# Mutating a minibinder against a Streptomyces DUF6879 protein

The target is a DUF6879 domain-containing protein from Streptomyces, possibly just one domain of it.

Target sequence: MSQPPPPFAELLAQCSTSAMHLETRDAYAIGEEDQDLTAWRAGVLAAVEDRASWWGPFHDAVAEAVSRGVIVQRARVVSLPPTEYVRFEHACTPRNLAAGEEVRWLRRDQALGLLLPAHDFWIFDDKLVRWHHFGGNGAHLRDEVDECPVSAERAGRAFAAVWSRAVPHGEFILG

The site spans helices, strands and loops. It mixes acidic side chains with nonpolar and aromatic ones, along with a few arginines.

Starting binder: SIEEKMKKYLEKFTKIYLNPEKDEVDYDDYFDYSKSLGLEPEELVLFKKLLNQKFPGKTKSTYTR

Structure prediction before any mutation:
């Protein structure tokens, strides 16, 4: 019986220990980012200090979880030279940090030999995996919740392998 | 002024899209509305800022990335 996944904010609100996100694409076509991408291309992306210009429900959800002591981590595996999208993503990352995320970057050529899932994901409390499905053009198609212990173990292990090799945002040379 | 123009657009947006029972707006409606206006990048940044200031903690979104 097919059910839509719970809203992301609900999963994060129920999280008590950790929420970890692995991103492995060099480009995404996310409609919600179109305006920021346009602003960034025009040289007018709002400064991170001007919270009213960019702070939204996603950041509310993250900050609430962090206020409860939940560790929220994001790892990005990217190729160099970077795509335009990765440059934009890097420019926006101070917003994630301001909400309370820890963000690390790993060059794909330094990830050689790692066994990573085919899909991006969030994993909550090392138990519930939210898989992200993207089309070949990078468009977000749907998310899928997976509570299988084997999936959680594999996703957690993949995230840890990337995280241990990745460098914090402030130390990452975009090139 | 550009601020007065964006405030007028925000007023129109509110009349159309505000959920009166929850006193909330949806970012999907905002994205659709603002896209229909053909705003310049500086105008988009200001419009989003005014929206967030008007509805602090009273917006919702399906964005999860």
């Amino acid at each position: 019986m097919s059910q839509p996944p719970p809203p992301f904010a609900e999963l994060l609100a129920q999280c008590s220990t950790s929420a970890m996100h692995l991103e492995t694409r060099d480009a995404y076509a996310i409609g919600e980012e179109d305006q920021d991408l346009t602003a960034w291309r025009a040289g007018v992306l709002a400064a991170v200090e001007d919270r009213a210009s960019w702070w939204g429900p996603f950041h509310d959800a993250v900050a609430e979880a962090v206020s409860r002591g939940v560790i929220v981590q994001r790892a990005r595996v990217v190729s160099l030279p970077p795509t335009e999208y990765v440059r934009f993503e890097h420019a926006c990352t101070p917003r994630n940090l301001a909400a309370g995320e820890e963000v690390r970057w790993l060059r794909r050529d330094q990830a050689l030999g790692l066994l990573l899932p085919a899909h991006d994901f969030w994993i909550f409390d090392d138990k519930l995996v939210r898989w992200h499905h993207f089309g070949g053009n990078g468009a977000h198609l749907r998310d899928e919740v997976d509570e299988c212990p084997v999936s959680a173990e594999r996703a957690g292990r993949a995230f840890a392998a990337v995280w241990s090799r990745a460098v914090p945002h402030g130390e990452f040379i975009l090139g | 002024s550009i601020e007065e123009k964006m405030k007028k657009y925000l007023e129109k947006f509110t009349k159309i899209y505000l959920n009166p029972e929850k006193d909330e707006v949806d970012y999907d409606d905002y994205f659709d509305y603002s896209k229909s206006l053909g705003l310049e990048p500086e105008e988009l940044v200001l419009f989003k800022k005014l929206l967030n200031q008007k509805f602090p903690g009273k917006t919702k979104s399906t964005y999860t990335r």

Every structure and outcome here is a prediction, and none rests on measured binding. Each variant is made from the running best and compared with it. All mutations are in the binder.

## 1. Y27V and Y63H

Q: What do Y27V in helix 2 and Y63H in the C-terminal loop do?

A: The variant comes out behind in the prediction, so the starting design stays. Binder Y27 rests on target P57, while binder Y63 lies against target I30, E32, E33 and F58 and hydrogen-bonds to E33. The smaller replacements may cover these surfaces poorly, but the variant cannot be placed reliably.

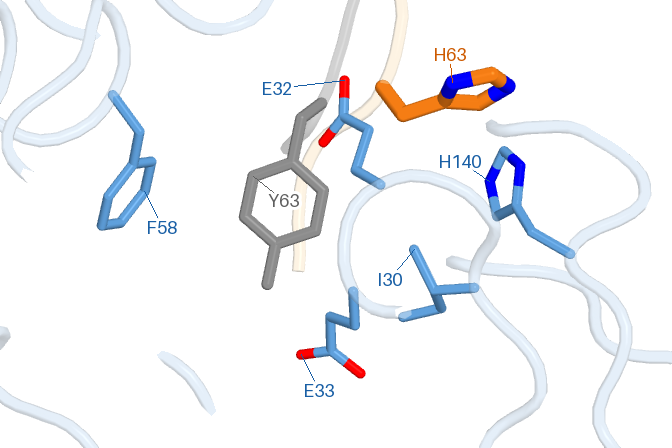
Y63H with target I30, E32, E33 and F58, showing the old side chain in gray, the new in orange and the target in blue. Here and below, any dashes link polar atoms that lie close in one sampled model; the text goes by what most predictions agree on, which may be fewer bonds.

## 2. L44A

Q: How does L44A in helix 3 fare?

A: It comes out ahead in the prediction and becomes the running best. Leucine presses against target Q35, which alanine only grazes. Binder S61 gains a hydrogen bond to target E32, while binder P41 leaves target T38. Removing bulk may let the binder settle differently.

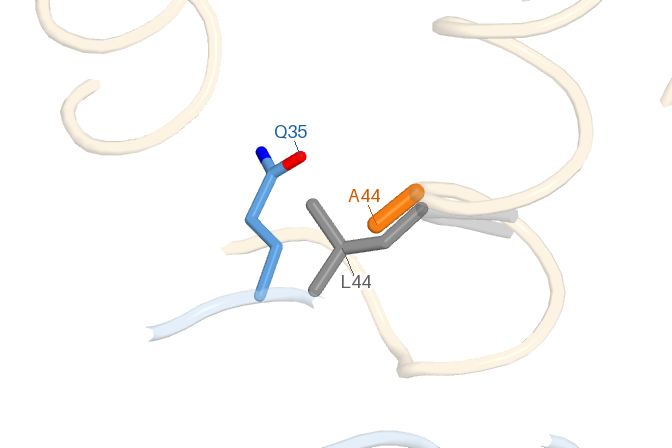
L44A beside target Q35.

## 3. E42P and T64I

Q: What about E42P in helix 3 with T64I in the terminal loop?

A: The prediction puts this pair far behind, without a dependable pose. Beforehand, binder E42 touches target V44, and binder T64 touches target F8 and hydrogen-bonds to D143 and, through backbone, W122. Proline may disturb the helix and isoleucine lacks threonine's hydroxyl, so either could be responsible.

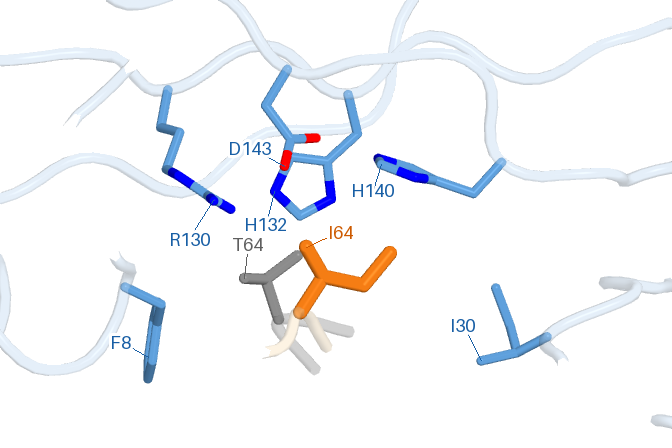
T64I among target F8, R130, H132 and D143.

## 4. T59I

Q: What follows from the loop mutation T59I?

A: This variant comes out far ahead in the prediction, and T59I is carried forward with L44A. Both side chains lie against target P57, but isoleucine plausibly suits that nonpolar ring better. Binder R65 also loses a like-charge approach to target R74.

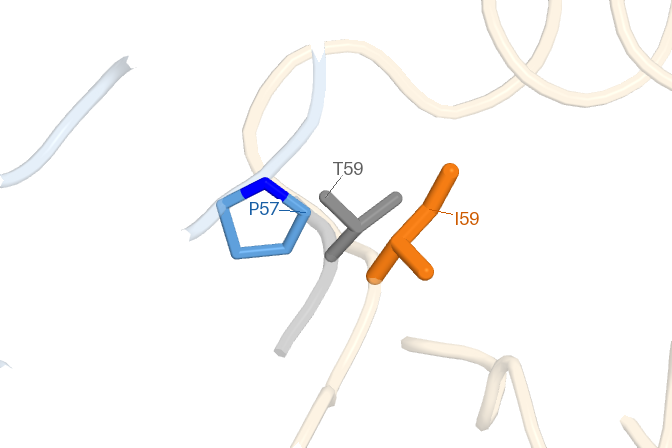
T59I beside target P57.

## 5. F31L

Q: Where does F31L in helix 2 leave the design?

A: Far behind in the prediction. Phenylalanine spans target E32 and Q35, whereas leucine reaches only E32, suggesting that the broad ring fits this surface better. Binder R65 also returns close to target R74.

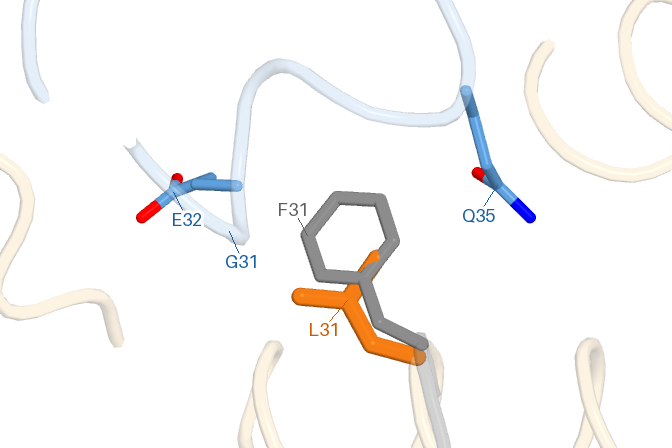
F31L with target G31, E32 and Q35.

## 6. T62D

Q: What does T62D do in the terminal loop?

A: It comes out about level in the prediction and is not kept. Neither side chain contacts the target steadily, which may explain why the added charge matters little. Binder R65 again approaches target R74.

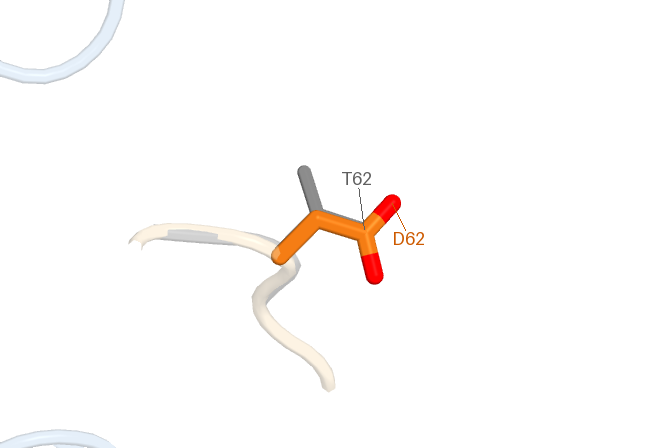
T62D, with no target residue near enough to draw.

## 7. K49R

Q: How does K49R in helix 3 compare?

A: In the prediction it falls far behind. Arginine keeps the salt bridge to target D50 and the contacts with A52 and S53, but no longer packs against D50. The binder shifts, and its Y30 loses its hydrogen bond and packing with target Q35. New contacts along helix 3 apparently do not compensate, so charge alone seems insufficient here.

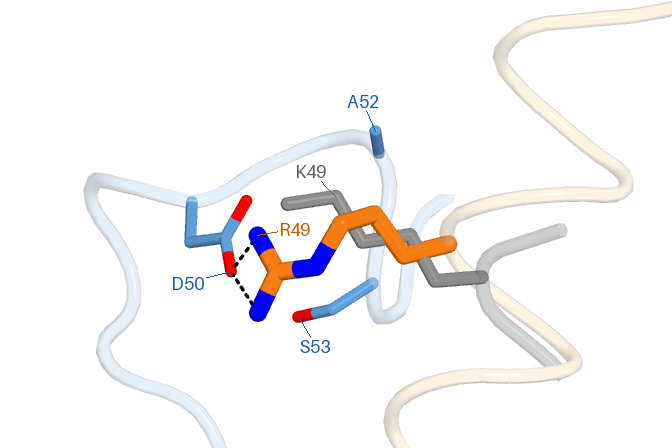
K49R with target D50, A52 and S53.

## 8. R65Y

Q: What happens with R65Y at the binder's C-terminus?

A: The variant comes out far behind in the prediction. Arginine forms salt bridges with target E23, E33 and E89, nestles against Y28, I30 and Y85, and hydrogen-bonds to Y85. Tyrosine trades all this for contact with target F134, probably leaving the acidic pocket without a needed positive partner. Binder Y30 also loses hold of target Q35.

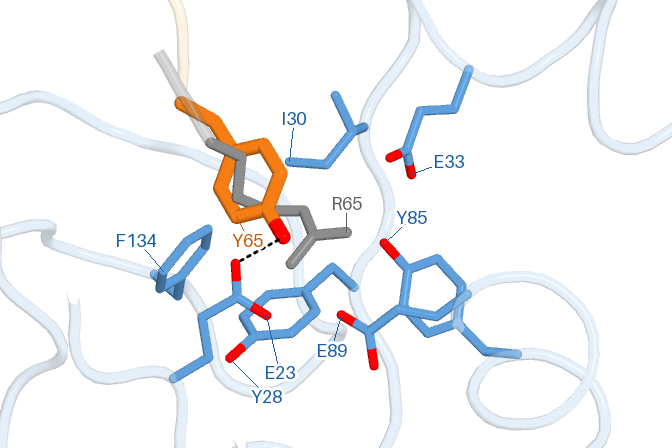
R65Y among target E23, E33, Y85, E89 and F134.

## 9. F31N and S61I

Q: What comes of pairing F31N in helix 2 with S61I in the loop?

A: Together they land far behind in the prediction, and the binder's placement becomes uncertain. Asparagine lacks the ring that covers target E32 and Q35. Binder S61 touches target P57 and hydrogen-bonds to E32, a bond isoleucine's side chain cannot make. The two effects cannot be separated.

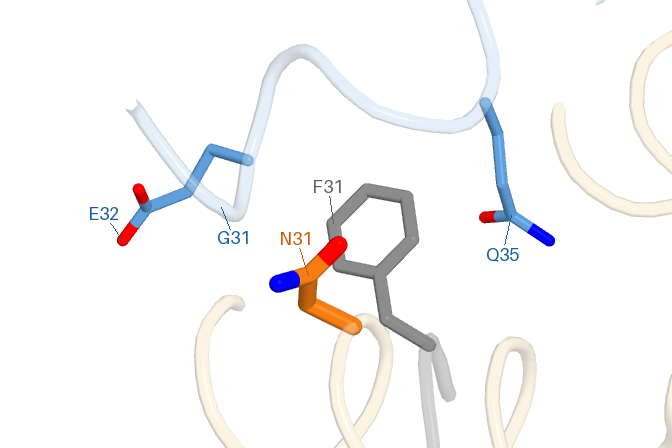
F31N with target G31, E32 and Q35.

## 10. S34V and P41V

Q: How do S34V in helix 2 and P41V in helix 3 perform?

A: They come out far behind in the prediction. Binder position 34 loses its hydrogen bond to target Q35, and position 41 moves from target A42 to A39 and V44. Binder T62 gains hydrogen bonds to target E32, but binder F31 leaves that residue, and binder Y27 and I59 leave target P57. These losses may outweigh the gains.

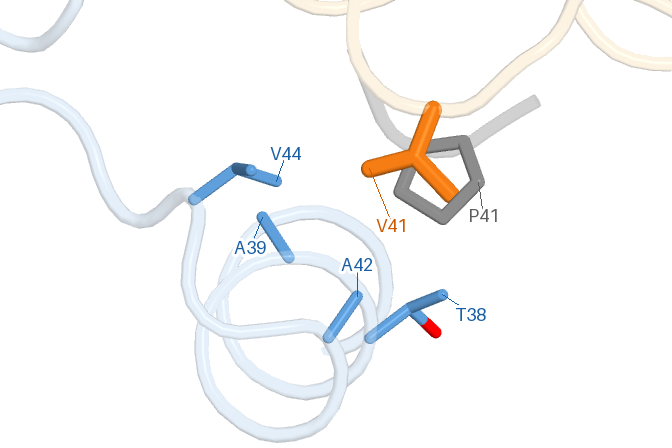
P41V with target T38, A39, A42 and V44.

## 11. F31E

Q: What is the effect of F31E in helix 2?

A: The prediction leaves it far behind, with no trustworthy pose. The ring lying across target E32 and Q35 gives way to a negative charge, which E32 would be expected to repel.

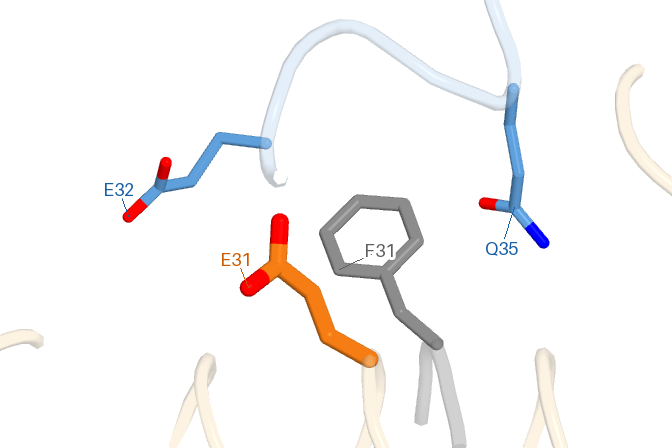
F31E beside target E32 and Q35.

## 12. I2M and M6L

Q: What do I2M and M6L in helix 1 change?

A: The pair comes out ahead in the prediction, and both join the running best. Neither position has a lasting target contact before or after. Elsewhere, binder Y30 stops packing against target Q35, and binder R65 nears target R74. The contacts do not explain the gain.

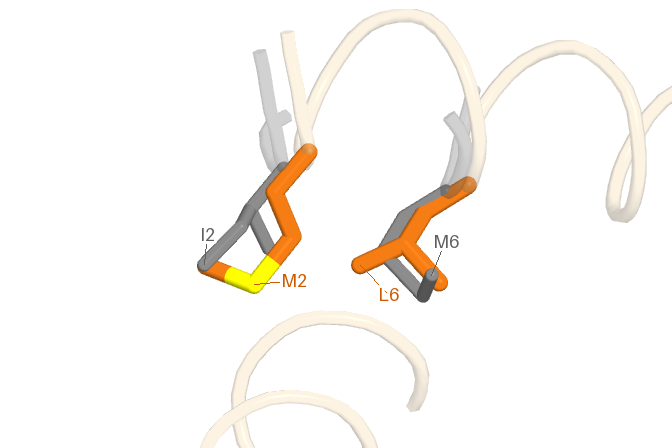
I2M and M6L, with no target residue near enough to draw.

## 13. K49P

Q: How does the design respond to K49P in helix 3?

A: It drops far behind in the prediction and cannot be positioned with confidence. Proline cannot reproduce lysine's salt bridge to target D50, and it may distort the helix facing target A52 and S53.

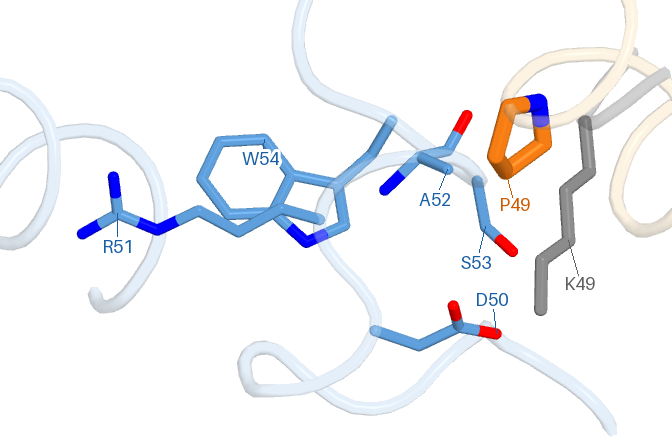
K49P laid onto the earlier design's pose, with target D50, A52 and S53.

## 14. Y27R and Q53M

Q: What about Y27R in helix 2 with Q53M in helix 3?

A: This combination comes out far behind in the prediction. Tyrosine by now touches target E32 and P57, while arginine keeps only E32. Methionine merely brushes target A52, where glutamine sits snugly, and binder T64 loses its hydrogen bond to target D143. Any of these losses could contribute.

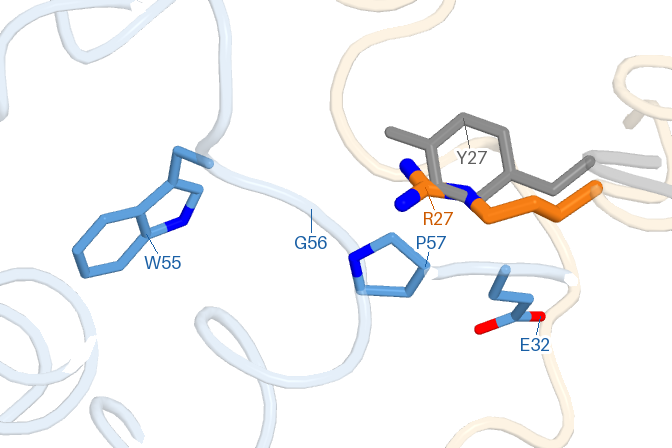
Y27R with target E32, W55, G56 and P57.

## 15. A44G

Q: Where does A44G in helix 3 stand?

A: Roughly even in the prediction, so alanine stays. Both residues only skim target Q35, although binder Y30 regains contact with it. Once leucine's bulk is gone, further trimming seems to add nothing.

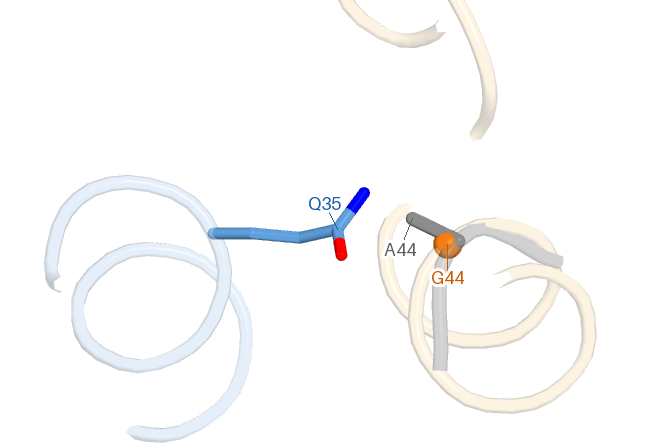
A44G beside target Q35.

## 16. K49N and T64R

Q: What results from K49N in helix 3 plus T64R in the terminal loop?

A: The variant ends up far behind in the prediction, and its pose is unresolved. Asparagine lacks the charge that pairs with target D50, and arginine may crowd threonine's place by target F8, W122 and D143. Neither mutation can be singled out.

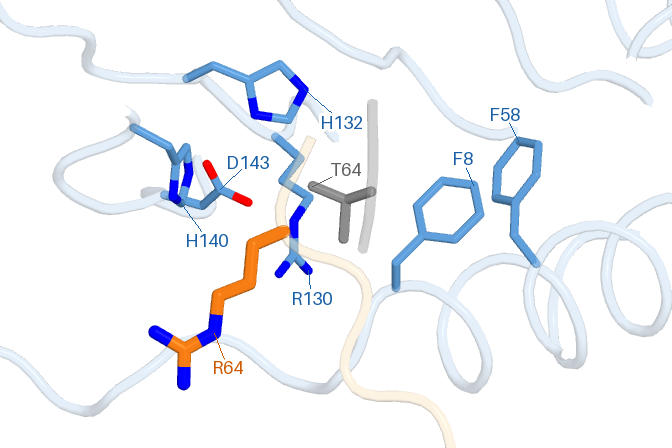
T64R among target F8, R130, H132 and D143.

## 17. R65E

Q: How does R65E at the C-terminus fare?

A: It comes out far behind in the prediction, with no reliable placement. Glutamate reverses the charge that pairs with target E23, E33 and E89, probably turning attraction into repulsion despite the nearby target R74 and R76.

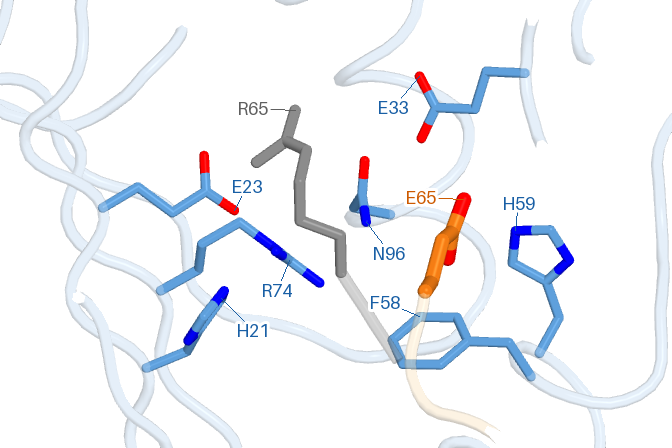
R65E among target H21, E23, E33 and R74.

## The resulting design

The overall best is variant 12, which carries I2M, M6L, L44A and T59I. It comes out far ahead of the start in the prediction, with a confidently modelled interface.

Final binder: SMEEKLKKYLEKFTKIYLNPEKDEVDYDDYFDYSKSLGLEPEEAVLFKKLLNQKFPGKIKSTYTR

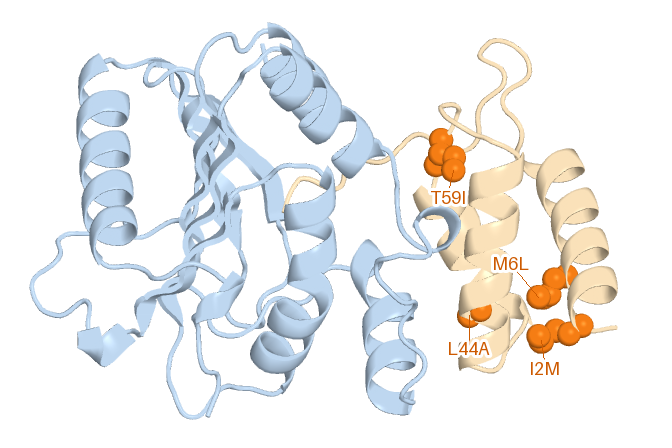
The whole final complex, with the target pale blue, the binder pale orange and side chains that differ from the start as orange spheres.

## What this target wants

The predictions favor arginine at binder position 65 for the pocket of target E23, E33 and E89, lysine at binder position 49 for target D50, and phenylalanine at binder position 31 across target E32 and Q35. They also favor nonpolar isoleucine at binder position 59 against target P57, and a small residue at binder position 44 beside target Q35.

Evidence for keeping binder Y27, S34, P41, E42, Q53, S61, Y63 and T64 is less direct, since each changes only in a pair. Among them, the tyrosines supply broad packing surfaces, and S34, S61, Y63 and T64 supply hydrogen bonds. Binder M2 and L6 are favored together, for unclear reasons.

In the binder, the predictions argue against removing the positive charge at 65, replacing the ring at 31, or putting proline at 49. Even the conservative-looking mutations F31L and K49R are strongly disfavored.